The target is a DUF4279 domain-containing protein from Alteromonadales.

Target sequence: MLDSYATLRVTSDTLSLKDINDLLGEPSDGFSKGDEYGNAKRLRNHTQWNLTLGRDKNSSLQSDILEILEFLSHKETDNLFEECSVDIFCMLSSDNGQGSFTLDQNVCDKLSKLKLPITFDFYSD

Starting antibody Fv, numbered sequentially along each chain: VH: EVQLVESGGGLVQPGGSLRLSCAASGFTFSEYHMNWVRQAPGKGLEWVSWIFYNGKTKYYADSVKGRFTISRDNAKNSLSLQMNSLRDEDTAVYYCARDPNAGILDSDEVWGQGTTVTVSS VL: DIQMTQSPSSVSASVGDRVTITCRASQGIDDRLAWYQQKPGKAPKFLIYAASSLQSGVPSRFSGSGSGTDFTLTISSLQPEDFATYYCLQYYSNRRTFGGGTKVEIK

A model of the two together, with the target as the first chain:
Amino acid sequence: MLDSYATLRVTSDTLSLKDINDLLGEPSDGFSKGDEYGNAKRLRNHTQWNLTLGRDKNSSLQSDILEILEFLSHKETDNLFEECSVDIFCMLSSDNGQGSFTLDQNVCDKLSKLKLPITFDFYSD
Amino acid sequence: EVQLVESGGGLVQPGGSLRLSCAASGFTFSEYHMNWVRQAPGKGLEWVSWIFYNGKTKYYADSVKGRFTISRDNAKNSLSLQMNSLRDEDTAVYYCARDPNAGILDSDEVWGQGTTVTVSS
Amino acid sequence: DIQMTQSPSSVSASVGDRVTITCRASQGIDDRLAWYQQKPGKAPKFLIYAASSLQSGVPSRFSGSGSGTDFTLTISSLQPEDFATYYCLQYYSNRRTFGGGTKVEIK
């Protein structure tokens, strides 16, 4: 009933995409500050590195968030949090005005340990 | 490279129906929200409808709610607008437009060239 | 919905004049504002995006400024081809909204 995805968003005014790739590996998508984008050839005013789970598969939001948290648990995050803004961006979409999801204790503990904000962007008819 | 091409406009009597189509190319259509926008003769632009990238969430202007239905087919890279119970005030050029707020990656807004709908007795 | 108040509704000007058009949003929209030009019977031509960024192929006499709620389009030296109606558009919200337009007329 709910469609969802979760994105680890890492943004920086100072690092390039390559700099963040060296810390985290290859993203699902991203760009460096100064990159051109769109037909109008606009310039990016910041760097953004995204890892998105759940967009093209049938997975729960909790499992997507947990996979992101496990990914981060294997990385050196001290430099990351000093140079970048980091959150987990969660999209939720319902086609009938209601839905639910669960964040269990394991997920909540990992979010707390990483001091990682979670952002919900919710859409419903 | 990004292109949107509208079709299906024409002359229709009040109370009639018409279906507009928009063919998309040059981008990953399934990652973008989409809009219909219209312009009546001698008037400014009016937003008509918006559809979420996966097609499940849809918003409508009050002037068309209950009469128009937006839909998309991500496998065919197409956007549609079913227009029922048409009125004289629905006479306009209709544009499809890619939403620049693509969720995780912002982009630019790209518009088609438009298709003309005339509702006249 | 986010209301866009555009002023003036019209301006009479001569070739070479500086023309300034404003838009005010009813709430903060960051820099998510576009300006477009339209002549009778023609499709919209977008000039400015992200409040101040010039689209490719638009003459440098056009400039945009502002962020938050108050935005300005400036034509530094009006040319004959610039007589048209100008509109602002916010694209911060999924329910996008448009200014009422400013008709720039020959004096």
């Amino acid at each position: 009933m709910l469609d969802s995805y979760a994105t680890l968003r890492v943004t920086s005014d100072t690092l390039s995409l390559k700099d963040i790739n060296d810390l985290l590996g290859e993203p699902s998508d991203g760009f460096s500050k100064g990159d051109e984008y769109g037909n109008a050839k606009r310039l990016r005013n910041h760097t953004q590195w995204n890892l998105t789970l759940g967009r093209d598969k049938n997975s729960s939001l909790q499992s997507d968030i947990l996979e992101i948290l496990e990914f981060l648990s294997h990385k050196e995050t001290d430099n990351l949090f000093e140079e970048c803004s980091v959150d987990i961006f969660c999209m939720l979409s319902s086609d009938n005005g209601q839905g639910s999801f669960t964040l269990d204790q394991n997920v909540c503990d990992k979010l707390s340990k990483l001091k990682l904000p979670i952002t919900f962007d919710f859409y419903s008819d | 490279e990004v292109q949107l091409v509208e079709s299906g406009g024409g002359l229709v009597q009040p109370g009639g129906s018409l279906r507009l189509s928009c063919a998309a190319s040059g981008f990953t259509f399934s990652e973008y929200h989409m809009n219909w926008v219209r312009q009546a003769p001698g008037k400014g632009l009016e937003w008509v409808s918006w559809i979420f990238y996966n097609g499940k969430t849809k918003y409508y202007a009050d002037s068309v709610k209950g009469r128009f239905t937006i839909s998309r087919d991500n496998a065919k890279n197409s956007l549609s607008l079913q227009m029922n119970s048409l009125r004289d005030e629905d006479t306009a050029v209709y544009y499809c437009a890619r939403d620049p707020n693509a969720g995780i990656l912002d982009s630019d807004e790209v518009w088609g060239q438009g298709t003309t709908v005339t509702v006249s007795s | 919905d986010i209301q866009m108040t555009q002023s003036p509704s019209s301006v009479s000007a001569s070739v070479g004049d500086r023309v300034t058009i404003t838009c005010r949003a009813s709430q903060g929209i960051d820099d998510r504002l576009a300006w477009y030009q339209q002549k009778p019977g023609k499709a919209p031509k977008f000039l400015i995006y992200a409040a101040s960024s010039l689209q490719s192929g638009v003459p440098s006499r056009f400039s945009g400024s502002g962020s938050g709620t108050d935005f300005t389009l400036t034509i530094s030296s009006l040319q004959p081809e610039d007589f048209a109606t100008y509109y602002c558009l916010q694209y911060y919200s999924n329910r996008r909204t448009f200014g009422g337009g400013t008709k720039v007329e020959i004096k």

All structures and outcomes described here come from models, and none has been measured in an experiment.

## Heavy-chain A102P

Heavy-chain Ala102, in CDR-H3, has no consistent contact with the target. What does A102P do?

Prediction: Predicted binding is essentially unchanged, so the starting design remains the baseline. Proline rests against target Phe89 and Met91, but the pose shifts and heavy-chain Leu105 leaves target Asp29 and Phe31. The gains and losses may cancel.

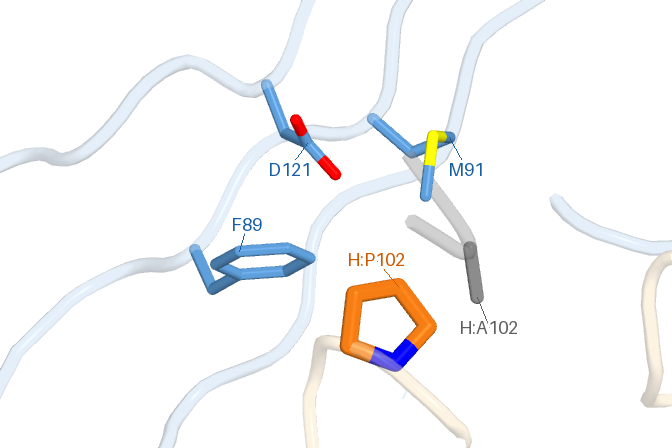
Heavy-chain A102P (old side chain gray, new orange) near target Phe89, Met91 and Asp121 (blue), with the old binder overlaid on the new pose. The close-ups each come from a single predicted structure, whose polar contacts are dashed; only those that persist from model to model count as bonds in the text.

## Heavy-chain K56F

Heavy-chain Lys56, in CDR-H2, forms a salt bridge with target Asp3. How does K56F fare?

Prediction: The variant underperforms in silico and cannot be placed reliably on the target. Phenylalanine has no charge to pair with Asp3, which may account for the loss.

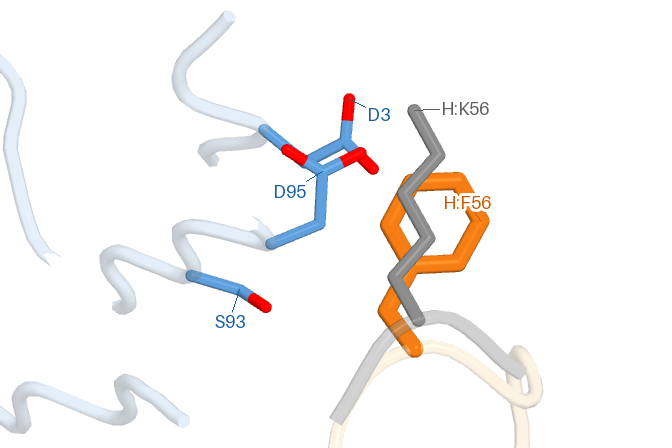
Heavy-chain K56F overlaid on the baseline pose, near target Asp3, Ser93 and Asp95.

## Light-chain Y49Q

Light-chain Tyr49, a framework residue, lies against target Arg42. What follows from Y49Q?

Prediction: The edit is predicted to diminish binding, and the pose becomes uncertain. An aromatic ring offers arginine a broad, flat surface that flexible glutamine probably cannot replace.

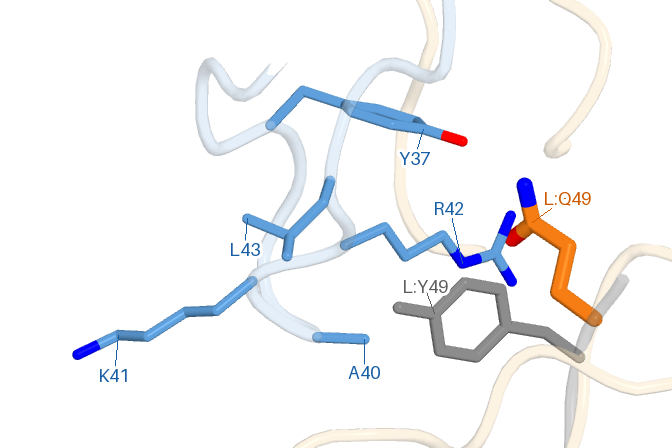
Light-chain Y49Q overlaid on the baseline pose, near target Tyr37, Arg42 and Leu43.

## Heavy-chain Y59A

Heavy-chain Tyr59, in CDR-H2, grazes target Tyr123 and Ser124. What happens when Y59A removes its ring?

Prediction: The edit is computed to be unfavorable, and no dependable pose emerges. Such light contacts do not explain the loss, though the ring might help support its own loop.

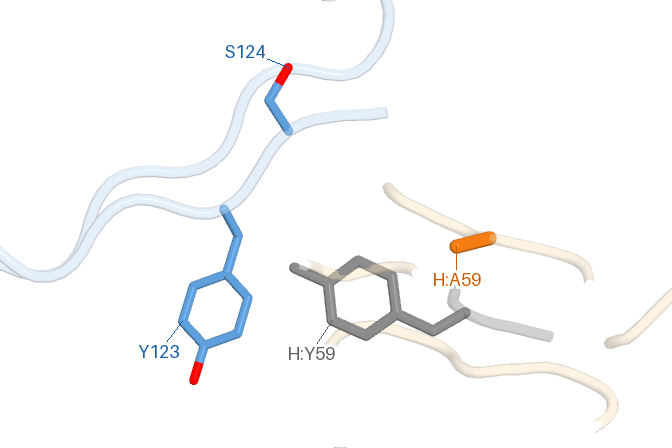
Heavy-chain Y59A with target Tyr123 and Ser124.

## Heavy-chain S107E

Heavy-chain Ser107, in CDR-H3, brushes target Tyr37, Gly38 and Arg42. What comes of adding a negative charge with S107E?

Prediction: Predicted binding is reduced, leaving the starting design as the baseline. Glutamate may be too long to fit beside this target loop, but without a trustworthy pose that is only a guess.

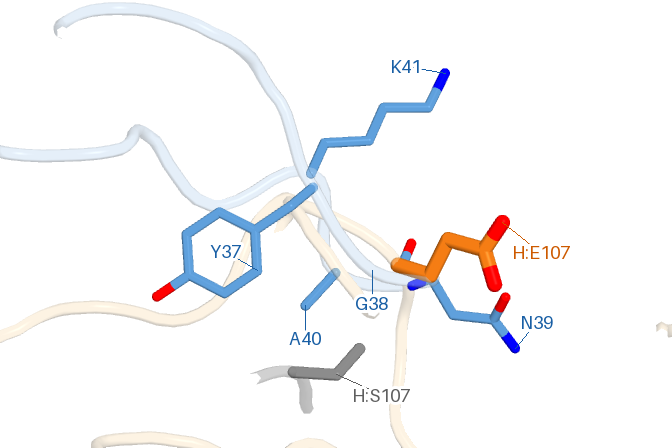
Heavy-chain S107E overlaid on the baseline pose, beside target Tyr37 through Lys41.

## Heavy-chain L105F

Heavy-chain Leu105, in CDR-H3, sits against target Asp29 and Phe31. What does L105F change?

Prediction: The variant outperforms in silico and becomes the baseline. Phenylalanine keeps the contact with Phe31, and the backbone of heavy-chain Ile104 gains a hydrogen bond to target Arg9. Pairing two aromatic rings may seat the loop better on the target's strands.

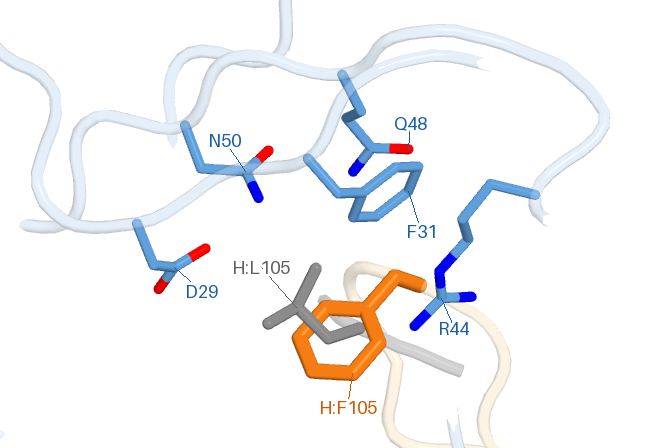
Heavy-chain L105F with target Asp29, Phe31 and Gln48.

## Heavy-chain G103D

Heavy-chain Gly103, in CDR-H3, makes only glancing contact with target Arg9, Phe89 and Met91. How does G103D compare?

Prediction: It underperforms in silico and is dropped. Aspartate hydrogen-bonds to target Tyr5, but the backbone bond from heavy-chain Ile104 to target Arg9 disappears. Taking a charge out of water beside nonpolar side chains may add to the cost.

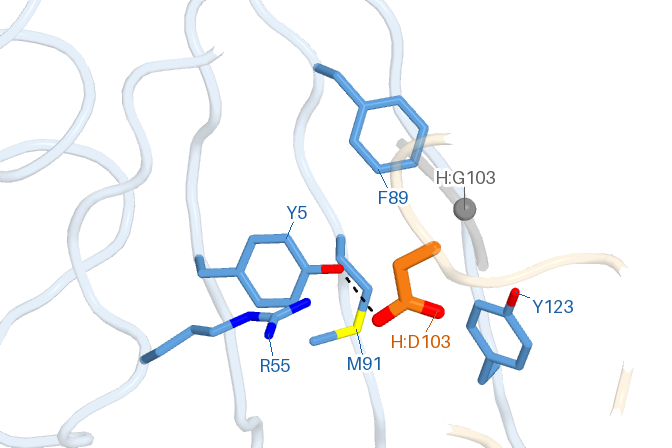
Heavy-chain G103D with target Tyr5, Arg55, Phe89 and Met91.

## Light-chain Y49T

In the L105F baseline, light-chain Tyr49 still rests on target Arg42. What is the effect of Y49T?

Prediction: Predicted binding is sharply reduced, and the model settles on no reliable pose. Like glutamine, threonine lacks the ring, and its shorter reach may leave Arg42 with even less to lean on.

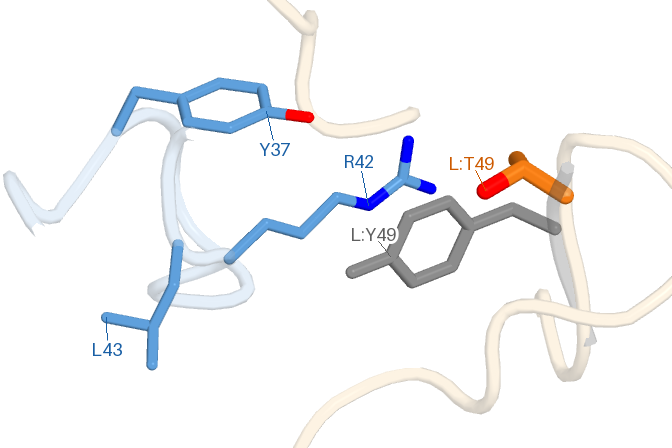
Light-chain Y49T overlaid on the baseline pose, near target Tyr37, Arg42 and Leu43.

## Heavy-chain G103S

Heavy-chain Gly103 still skims target Arg9, Phe89 and Met91. What does the small, uncharged side chain of G103S do?

Prediction: This edit is computed to be unfavorable. Serine hydrogen-bonds to target Arg55, while heavy-chain Ile104 loses both its packing and its backbone bond with target Arg9. As with aspartate, a new polar contact seems not to repay the loss at Arg9.

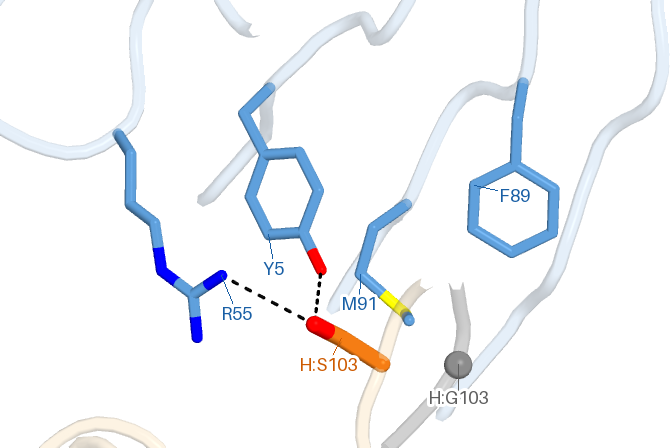
Heavy-chain G103S with target Tyr5, Arg55, Phe89 and Met91.

## Heavy-chain G103V

What happens when G103V gives the same heavy-chain glycine, near target Arg9, Phe89 and Met91, a branched nonpolar side chain?

Prediction: The edit is predicted to boost binding, making L105F+G103V the baseline. Valine nestles against target Tyr5, Thr7, Arg9 and Phe89, and its backbone hydrogen-bonds to Arg9 and Gln48. The pose shifts, bringing heavy-chain Ile104 onto target Phe31 and heavy-chain Phe105 onto target Arg9, though heavy-chain Lys56 loses its salt bridge. Valine probably fills a partly nonpolar space that aspartate and serine suit poorly.

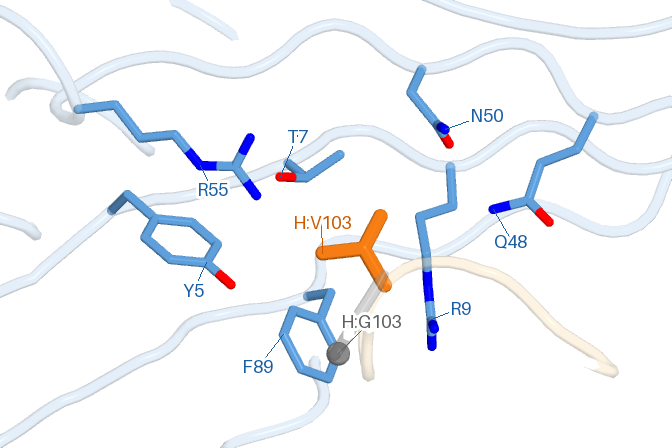
Heavy-chain G103V with target Tyr5, Thr7, Arg9, Gln48 and Phe89.

## Heavy-chain S107D

In the shifted pose, heavy-chain Ser107 has no regular partner on the target. How does S107D fare?

Prediction: Predicted binding is improved, and S107D joins the baseline. Aspartate forms a salt bridge with target Arg44, which apparently outweighs a lost hydrogen bond between heavy-chain Asp106 and target Tyr37. Glutamate carries the same charge but was tried on a different baseline, so either length or the altered surroundings could explain the contrast.

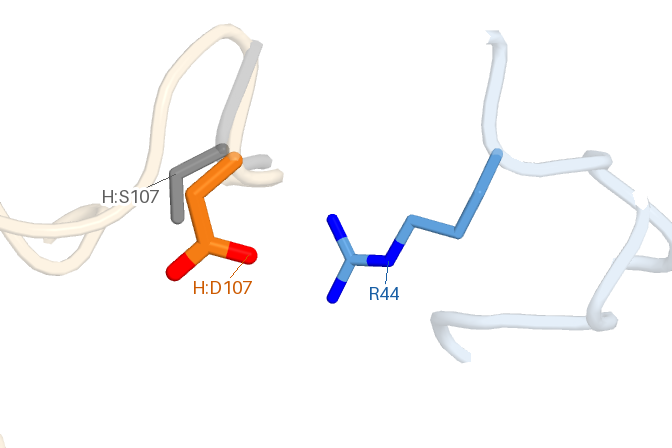
Heavy-chain S107D with target Arg44.

## Heavy-chain Y53Q

Heavy-chain Tyr53, in CDR-H2, presses against target Tyr5, Arg55 and Met91. What results from Y53Q?

Prediction: The variant outperforms the baseline in silico and replaces it. Glutamine hydrogen-bonds to target Tyr5, heavy-chain His33 meets target Met91 and Tyr123, and heavy-chain Lys56 regains its salt bridge with target Asp3. Hydrogen bonds to target Ser124 and Asp125 are lost, as is the contact of heavy-chain Val103 with target Tyr5. The slimmer side chain may let nearby residues settle closer.

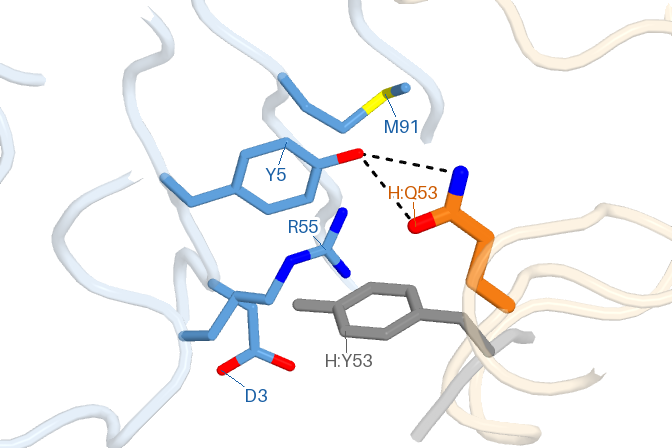
Heavy-chain Y53Q with target Asp3, Tyr5, Arg55 and Met91.

## Heavy-chain F52V

Heavy-chain Phe52, in CDR-H2, covers target Met91, Ser93 and Tyr123. What does shrinking it with F52V do?

Prediction: The edit is computed to be about neutral and is not kept. Valine touches the same residues, while heavy-chain Asn54 moves its hydrogen bond from target Asp3 to Ser93. Nonpolar contact seems to matter more here than the ring itself.

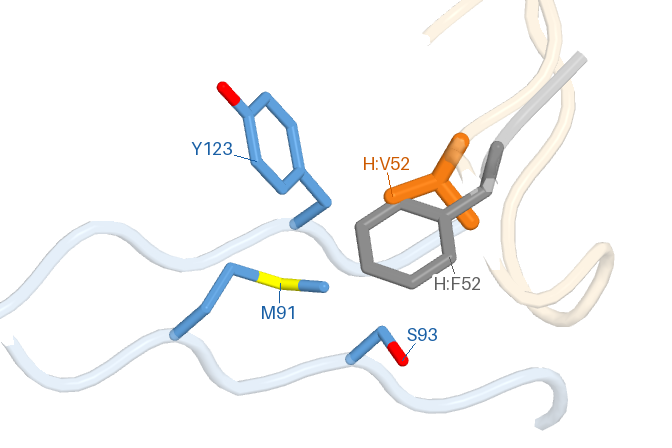
Heavy-chain F52V with target Met91, Ser93 and Tyr123.

## Heavy-chain A102M

Heavy-chain Ala102 now touches target Phe89. How does the longer side chain of A102M perform?

Prediction: The variant underperforms in silico, so alanine stays. The methionine backbone hydrogen-bonds to target Arg9, but heavy-chain His33 and Asp108 lose their packing against target Met91 and Arg42, respectively. A long side chain may crowd a spot that accepts compact alanine or, in the starting design, proline.

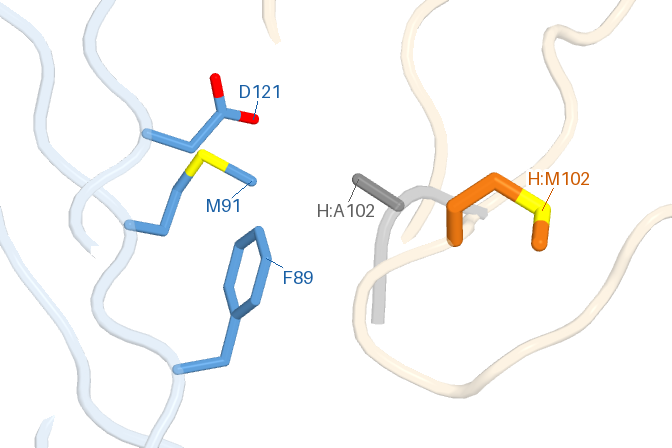
Heavy-chain A102M with target Phe89, Met91 and Asp121.

## Heavy-chain T57L

Heavy-chain Thr57, in CDR-H2, hydrogen-bonds to the backbone of target Ser94 and touches Ser124. What does T57L bring?

Prediction: Predicted binding is about unchanged, and threonine is retained. Leucine gives up the hydrogen bond and lies along target Tyr123, Ser124 and Asp125, while heavy-chain His33 and Tyr59 lose some packing. The exchange appears roughly even.

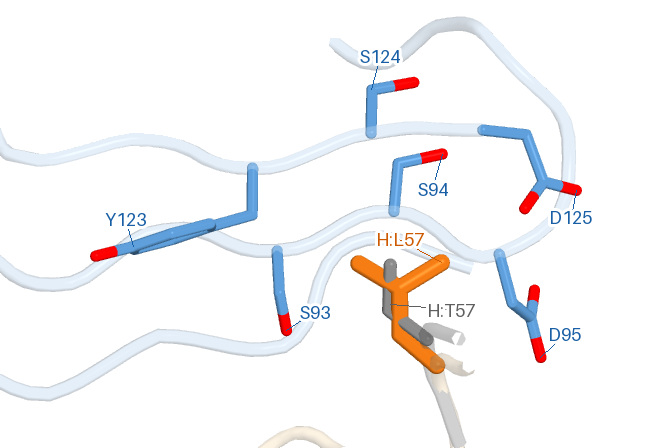
Heavy-chain T57L with target Ser94, Tyr123, Ser124 and Asp125.

## The resulting design

The best variant is heavy-chain Y53Q+G103V+L105F+S107D. It far outperforms the starting design in silico, and its interface is modelled with confidence.

Final sequence: VH: EVQLVESGGGLVQPGGSLRLSCAASGFTFSEYHMNWVRQAPGKGLEWVSWIFQNGKTKYYADSVKGRFTISRDNAKNSLSLQMNSLRDEDTAVYYCARDPNAVIFDDDEVWGQGTTVTVSS VL: DIQMTQSPSSVSASVGDRVTITCRASQGIDDRLAWYQQKPGKAPKFLIYAASSLQSGVPSRFSGSGSGTDFTLTISSLQPEDFATYYCLQYYSNRRTFGGGTKVEIK

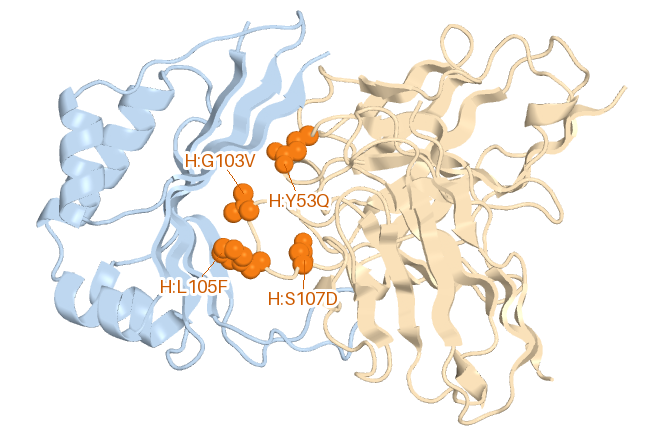
The final complex, with the target pale blue, the binder pale orange and the side chains that differ from the start as orange spheres.

## What does this target want from a binder?

The predictions favor a heavy-chain CDR-H3 with a nonpolar stretch followed by an acidic one. Compact Ala102, branched Val103 and Ile104, and aromatic Phe105 cover the target's strands around Thr7, Arg9, Phe31 and Phe89, while the loop's backbone bonds to target Arg9 and Gln48. Heavy-chain Asp107 and Asp108 then pair with target Arg44 and Arg42.

In a second modelled patch, heavy-chain His33, Trp50 and Phe52 gather around target Met91 and Tyr123. Valine serves about as well at heavy-chain position 52, as does leucine at 57. Beside this patch the predictions favor polar partners: heavy-chain Gln53 for target Tyr5, and heavy-chain Lys56 for target Asp3.

On the baselines tried, the predictions disfavor aspartate or serine at heavy-chain position 103, methionine at 102, glutamate at 107 and phenylalanine at 56. They also favor keeping heavy-chain Tyr59 and especially light-chain Tyr49, however modest their contacts look.